A nanobody against an Actinomycetota HEAT repeat protein

The surface this nanobody covers is a short loop and the helices around it, a patch where charged side chains surround a few hydrophobic ones. It belongs to a HEAT repeat domain-containing protein from Actinomycetota, possibly just one domain of it.

Here is the target: MAGNEDLEKLSSKELHDRAVKTAVRHGDVKFLWRLLTSIPAAEAAAGNLGESEADIKYVLPMLDDYIHAGDGEIAEVLRPFYLEYLTEHS

And here is the starting nanobody: EVQLVESGGGLVQPGGSLRLSCAASGRTINDLVVAWFRQAPGQEREFVAGIIVRIDFTLYADSVRGRFTNSRDNSKNTLYLQMNSLRAEDTAVYYCAAAIDDGEDSNFARSDMAYWGQGTLVTVSS

Here is the predicted structure of the unmutated complex.
């Protein structure tokens, strides 16, 4: 029944919180990394960090900062990713 | 072939501490993604904490963050999970699991783990 709840009624910040909690609960680092690199500002910063996975420990806290510090604009951009992930991992 | 042996489980009072060890053989831990999972009776194995040793990256489940700490000793090829402020809900069999570090494709998800230890029981009771 929870999977039948209309996820589209949730705000993008609520979807973000659920998707991140789900990924963390399952140890899904790949989803978290993909989410961060899908943010235009973070993608530019990641390009400056180069191709090294060694920088993942410095940019993951930025995901929370980007999403929770703003008015939800970044979460709106990522909304399709949240919906897809929660549908597949509920 | 990678083999993992957990140790350090036992009976402890709420608020107490334990340190789990995961001794690896067959590969250096620098080549591994290692994660701890736990399983309470009637539940699926759940992710607790993970580390990609090569880049010193760690992730903790929300339920343990701030209380549990990953560490390693490369000279003993061993990972540790320091568990502080233990609660009754931490009671479970704890498993260490590993996969070969695959760079950007590395993950801590249960389905990505190729090698599993036999588990060590942690009981937290008042």
């Amino acid at each position: 029944m929870a999977g039948n709840e209309d996820l589209e009624k949730l705000s993008s910040k609520e979807l973000h919180d659920r998707a991140v909690k789900t990924a963390v609960r399952h140890g899904d680092v790949k989803f978290l990394w993909r989410l961060l690199t899908s943010i235009p500002a973070a993608e530019a910063a990641a390009g400056n960090l180069g191709e090294s996975e060694a920088d993942i420990k410095y940019v993951l806290p930025m995901l929370d900062d980007y999403i929770h510090a703003g008015d939800g604009e970044i979460a709106e951009v990522l909304r399709p990713f949240y919906l897809e992930y929660l549908t597949e991992h509920s | 072939e990678v083999q993992l042996v957990e140790s350090g489980g036992g009976l402890v009072q709420p608020g107490g501490s334990l340190r789990l060890s995961c001794a690896a053989s067959g590969r250096t831990i620098n080549d591994l993604v290692v994660a701890w999972f736990r399983q309470a009776p009637g539940q699926e194995r759940e992710f607790v904490a993970g580390i990609i040793v090569r880049i010193d990256f760690t992730l903790y489940a929300d339920s343990v963050r701030g209380r549990f700490t990953n560490s390693r000793d490369n000279s003993k090829n061993t990972l540790y999970l320091q568990m502080n402020s233990l609660r009754a809900e931490d009671t479970a069999v704890y498993y260490c699991a590993a996969a070969i570090d695959d760079g950007e494709d590395s993950n801590f998800a249960r389905s990505d783990m190729a090698y599993w230890g036999q588990g060590t029981l942690v009981t937290v009771s008042s």

We number each chain sequentially, without an antibody numbering scheme. Every structure and outcome is computed rather than measured, and each effect comes from comparing predicted interfaces.

At the start, the binder's CDR3 lies along the target's Gly27 to Lys30. CDR2 reaches the target's Val29, Glu53, Ile56 and Lys57, while framework Phe47 rests on the target's Arg25, His26 and Gly27. Each candidate makes one swap in the binder and is compared with the current lead, initially this starting design.

1. Ile55Thr is predicted to impair binding severely. This CDR2 isoleucine lies against the target's Glu53, and with threonine the complex has no reliable placement. A smaller, more polar side chain may give too little nonpolar surface here.

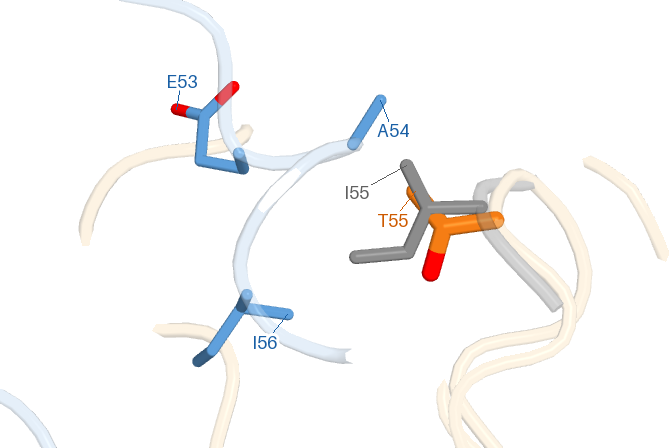
Ile55Thr overlaid on the earlier pose, with the old side chain gray, the new one orange and the target's Glu53, Ala54 and Ile56 blue. Dashes in these pictures mark polar contacts in a single prediction; the description keeps to bonds found in a majority of the models.

2. With Asn107Leu, predicted binding is greatly reduced. In CDR3, Asn107 rests against the target's Asp28 and Lys30, hydrogen-bonding to Asp28 and to the backbone of Val29 and Lys30. Leucine is similar in size, but its side chain cannot make those bonds, which may be why no convincing complex emerges.

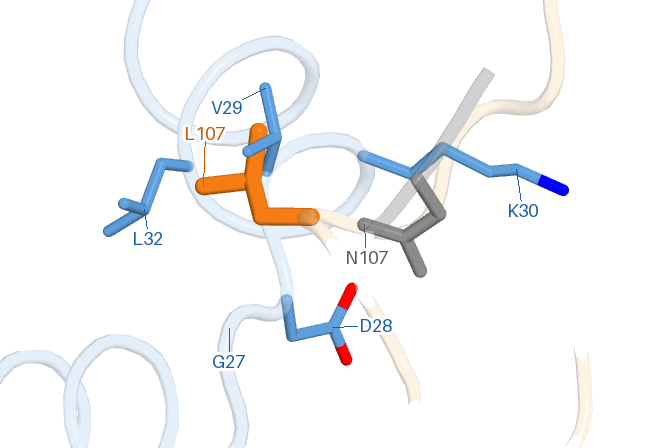
Asn107Leu overlaid on the earlier pose, beside target residues Gly27 to Lys30.

3. Asn107Ala also reduces predicted binding sharply, leaving the binder's position uncertain. Alanine removes the amide without adding bulk, so crowding alone is unlikely to explain the leucine result. The lost hydrogen bonds are the common thread.

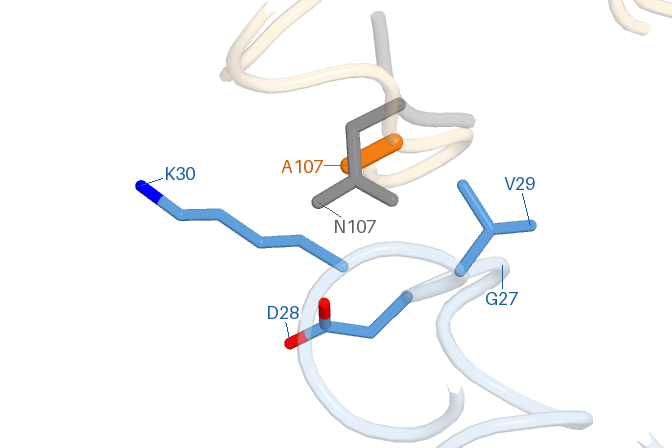
Asn107Ala with the target's Gly27, Asp28, Val29 and Lys30.

4. Ala99Gly is predicted to improve binding, and this candidate becomes the current lead. Neither residue at this CDR3 position keeps a contact with the target, but further along, the binder's Asp105 gains a salt bridge to the target's Lys30. Glycine allows more backbone conformations, so it may let the loop settle differently.

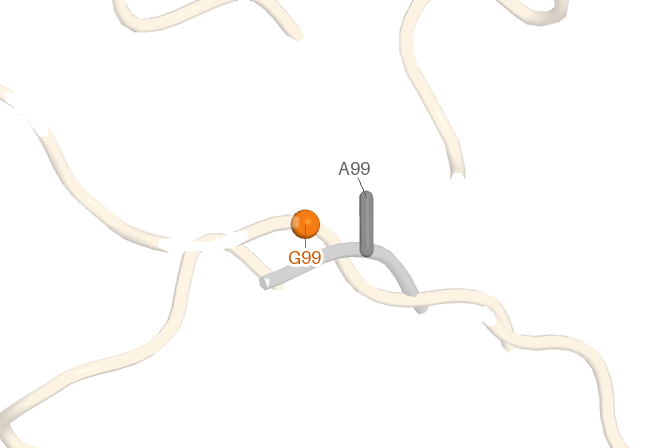
Ala99Gly, with no target residue near enough to draw.

5. On the new lead, Asn107Asp is predicted to impair binding heavily, and the complex becomes poorly defined. Aspartate keeps asparagine's shape but loses its side-chain hydrogen-bond donor. It would also put a negative charge beside the target's Asp28, a likely further cost.

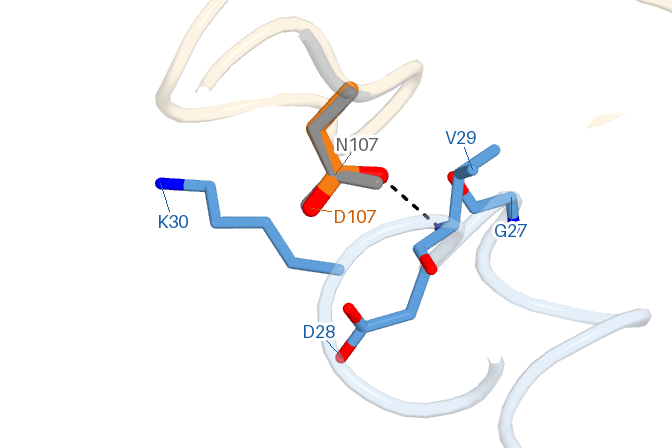
Asn107Asp next to the target's Gly27 to Lys30.

6. Predicted binding is strongly reduced by Asn107Ser, again without a dependable placement. Serine can both donate and accept hydrogen bonds, but its short hydroxyl side chain probably cannot span Asp28 and the neighboring target backbone as the amide does.

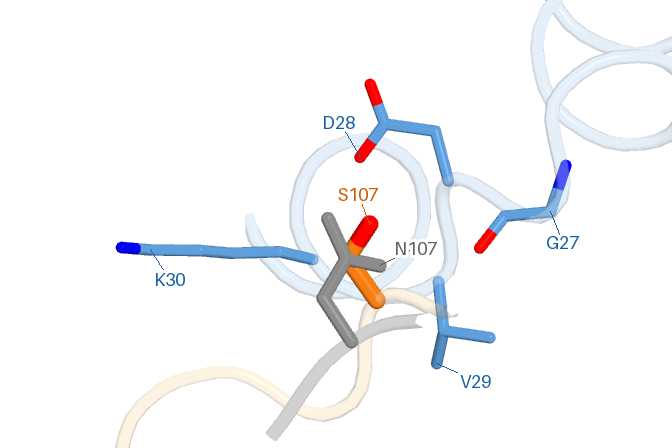
Asn107Ser superimposed on the earlier pose, with target Asp28, Val29 and Lys30.

7. Phe108Asn brings a large reduction in predicted binding. This CDR3 phenylalanine covers the target's Gly27, and their backbones share a hydrogen bond. With asparagine, the binder sits differently and position 108 has no lasting target contact. Asparagine has the same backbone groups, so the ring presumably helps hold them in place.

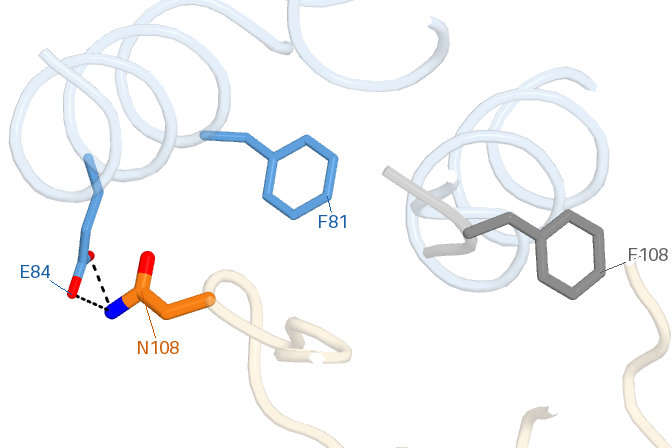
Phe108Asn, with the old binder laid onto the new pose near the target's Phe81 and Glu84.

8. Ser106Met is predicted to impair binding badly, leaving no trustworthy arrangement of the two proteins. This CDR3 serine only grazes the target's Lys30, so its contacts do not explain the loss. A long side chain might disturb the turn between the binder's Asp105 and Asn107.

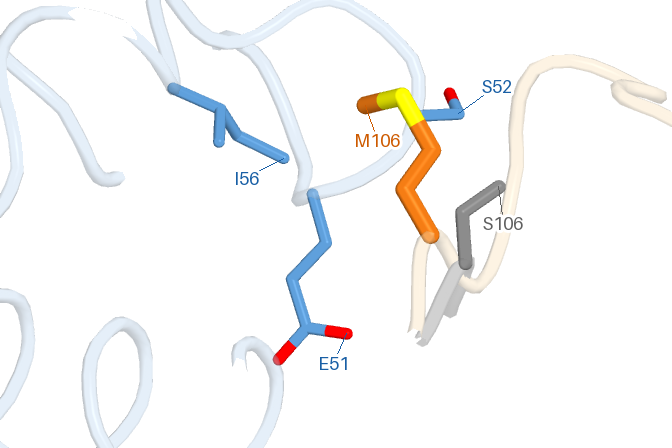
Ser106Met with the target's Glu51, Ser52 and Ile56.

9. For Phe57Tyr, predicted binding is much reduced and the placement is unresolved. The CDR2 ring nestles against the target's Val29, Ile56 and Lys57. Tyrosine adds only a hydroxyl, but in this largely hydrophobic spot that group may lack room or a hydrogen-bond partner.

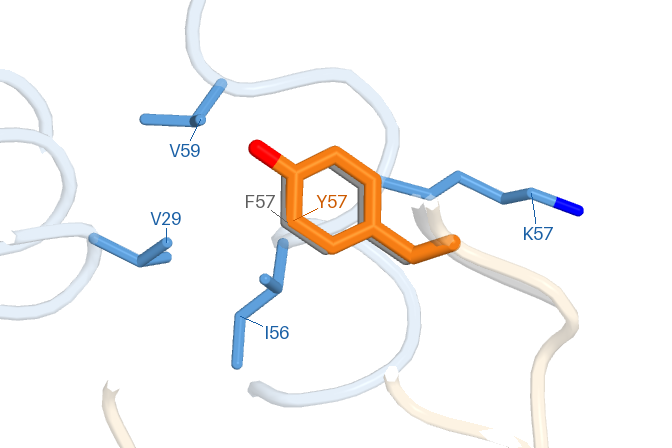
Phe57Tyr overlaid on the earlier pose, among the target's Val29, Ile56, Lys57 and Val59.

10. Ile55Arg is predicted to impair binding, though less drastically than the earlier threonine swap. In the current lead, Ile55 leans on the target's Ile56, and its backbone hydrogen-bonds to the target's Lys57. Arginine keeps the Ile56 contact but loses that bond, and the binder's Arg54 loses its salt bridge to the target's Glu53. Together, the two swaps suggest that isoleucine's nonpolar bulk helps seat CDR2.

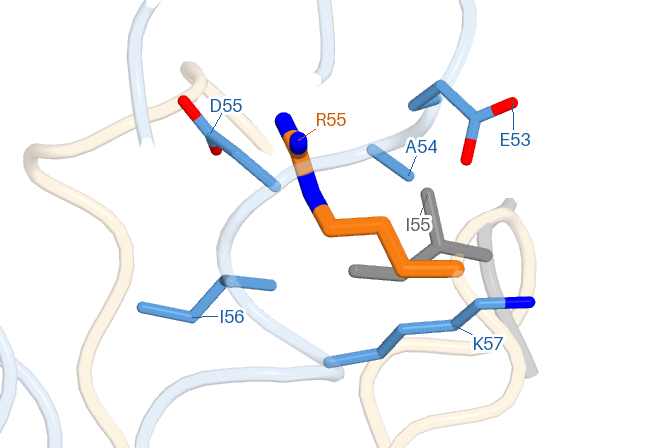
Ile55Arg alongside target residues Glu53 to Lys57.

11. With Glu104Ile, predicted binding is steeply reduced. This CDR3 glutamate hydrogen-bonds to the target's Trp33, whose ring NH is a natural partner for a carboxylate. Isoleucine cannot accept that bond, which may contribute to the absence of a well-defined complex.

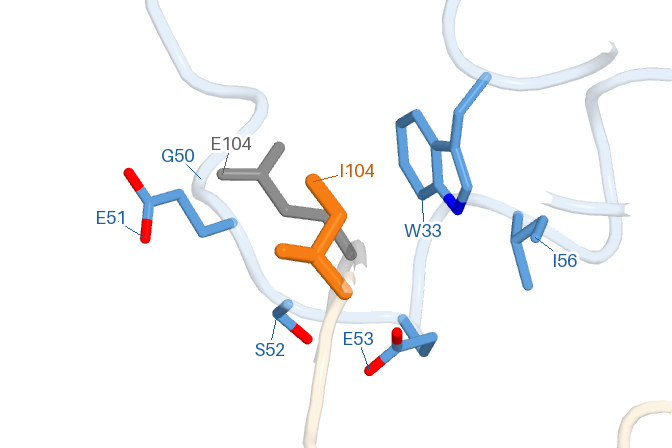
Glu104Ile near the target's Trp33, Glu53 and Ile56.

12. Arg54Tyr is predicted to impair binding greatly, and the binder finds no assured position. The swap removes the positive charge through which CDR2 pairs with the target's Glu53. A neutral ring is probably a poor substitute opposite that carboxylate.

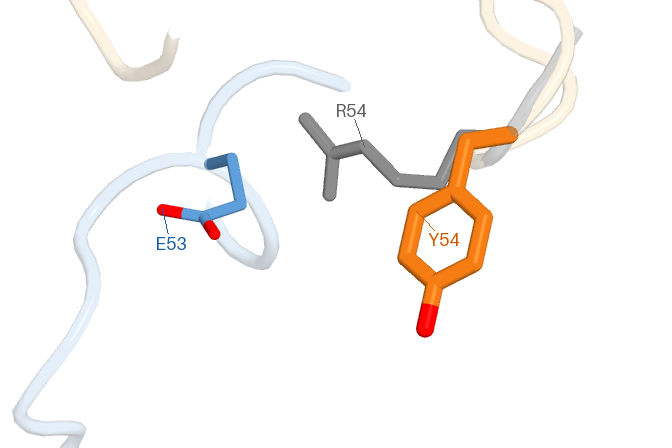
Arg54Tyr laid onto the earlier pose, with the target's Glu53.

13. Predicted binding is improved by Ile100Arg, which joins Ala99Gly in the current lead. Neither isoleucine nor arginine at this CDR3 position holds a target contact, so the contacts leave the gain unexplained. An effect on loop shape or charge is possible.

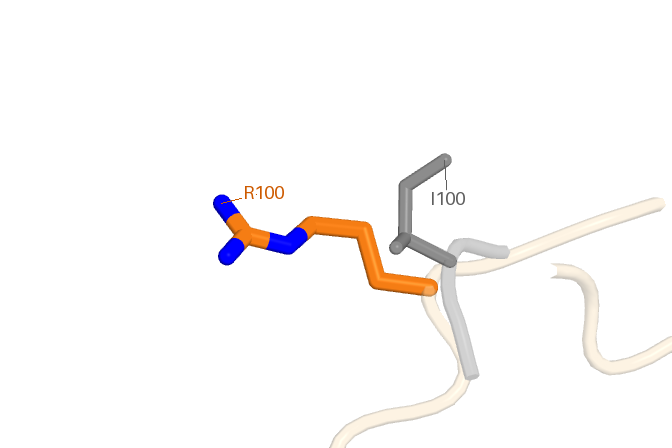
Ile100Arg, with no target residue within drawing range.

14. Asp105Pro is predicted to impair binding profoundly, with no reliable complex remaining. The CDR3 aspartate forms the salt bridge to the target's Lys30. Proline both removes the charge and constrains the backbone, and we cannot separate those effects.

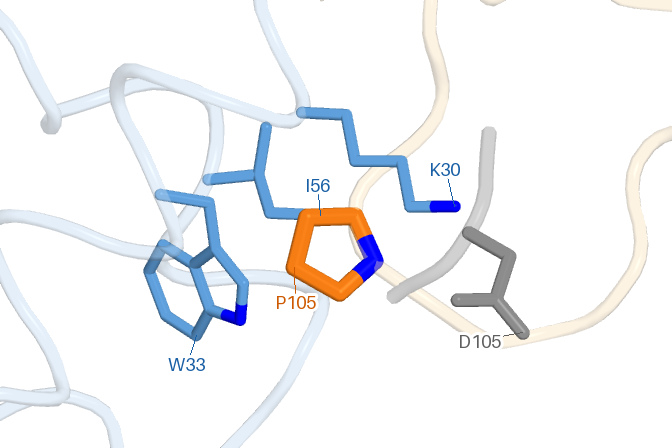
Asp105Pro superimposed on the earlier pose, near the target's Lys30, Trp33 and Ile56.

15. Asn107Val leaves predicted binding far lower and the placement in doubt. Valine is branched and nonpolar, with no side-chain hydrogen bonds to offer Asp28 or the target backbone. That fits the idea that this position needs an amide.

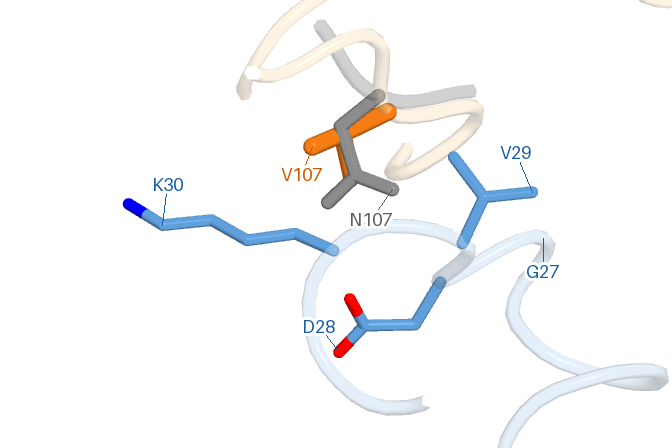
Asn107Val beside the target's Gly27 to Lys30.

16. With Asp112Glu, predicted binding is essentially unchanged, so the current lead stays. The CDR3 aspartate has no persistent target contact, while the longer glutamate reaches the target's Lys30 to form a salt bridge. Perhaps this adds little because the lead already pairs that lysine with Asp105.

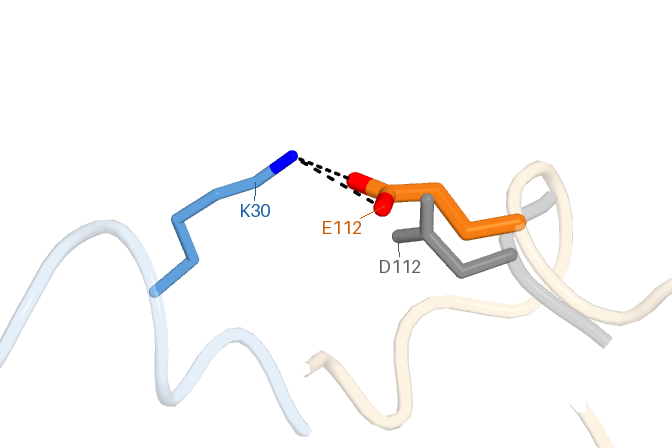
Asp112Glu and the target's Lys30.

17. Asn107Leu, now on the lead carrying Ala99Gly + Ile100Arg, is again predicted to impair binding severely. The binder's position is uncertain, as before. Those two swaps apparently do not compensate for losing the asparagine's hydrogen bonds to the target loop.

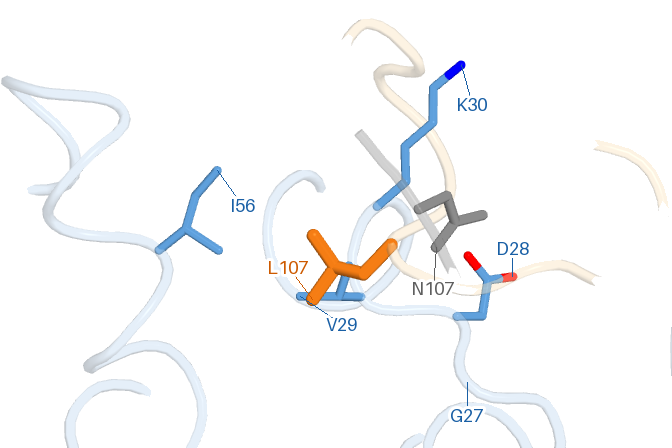
Asn107Leu overlaid on the earlier pose, with the target's Gly27 to Lys30 and Ile56.

18. Arg110Thr reduces predicted binding. This CDR3 arginine just brushes the target's His26, and threonine makes no regular contact. Next door, the binder's Ala109 loses its backbone hydrogen bond to the target's Gly27, suggesting that the arginine helps position this stretch.

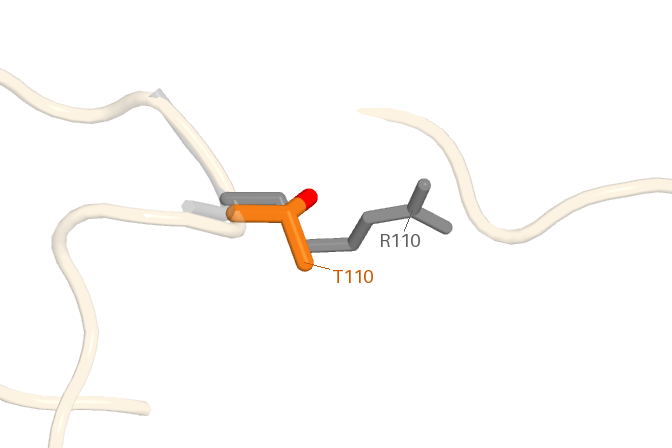
Arg110Thr, with no target residue close enough to show.

The best design overall carries Ala99Gly + Ile100Arg. Its predicted binding is greatly improved over the start, though the modelled interface is only moderately confident.

Here is its sequence: EVQLVESGGGLVQPGGSLRLSCAASGRTINDLVVAWFRQAPGQEREFVAGIIVRIDFTLYADSVRGRFTNSRDNSKNTLYLQMNSLRAEDTAVYYCAAGRDDGEDSNFARSDMAYWGQGTLVTVSS

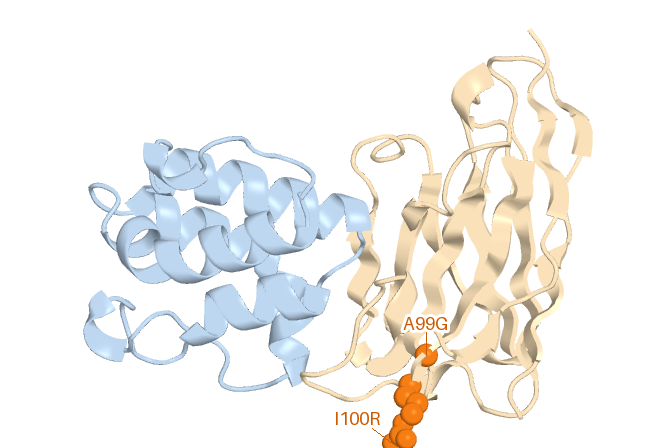
The final complex, with the target pale blue, the binder pale orange and the changed side chains as orange spheres.

So what does this target want? The predictions favor a CDR3 fitted closely to the target's Gly27 to Lys30. That means asparagine at binder position 107, where all five alternatives are heavily disfavored, and phenylalanine at 108, with the backbones of 108 and 109 bonded to Gly27. They also favor a small Ser106, Arg110, and acidic side chains at 104 and 105, facing the target's Trp33 and Lys30.

In CDR2, the predictions favor a positive Arg54 opposite the target's Glu53, and nonpolar Ile55 and Phe57 around the target's Ile56. The binder's Phe47 and Leu59 also contact the target but remain untested.

They argue against making those nonpolar residues more polar, stripping the charges that contact the target, or expecting much from a second salt bridge to Lys30. The predicted gains come from Gly99 and Arg100, which make no steady contact themselves and may work by supporting the loop that does.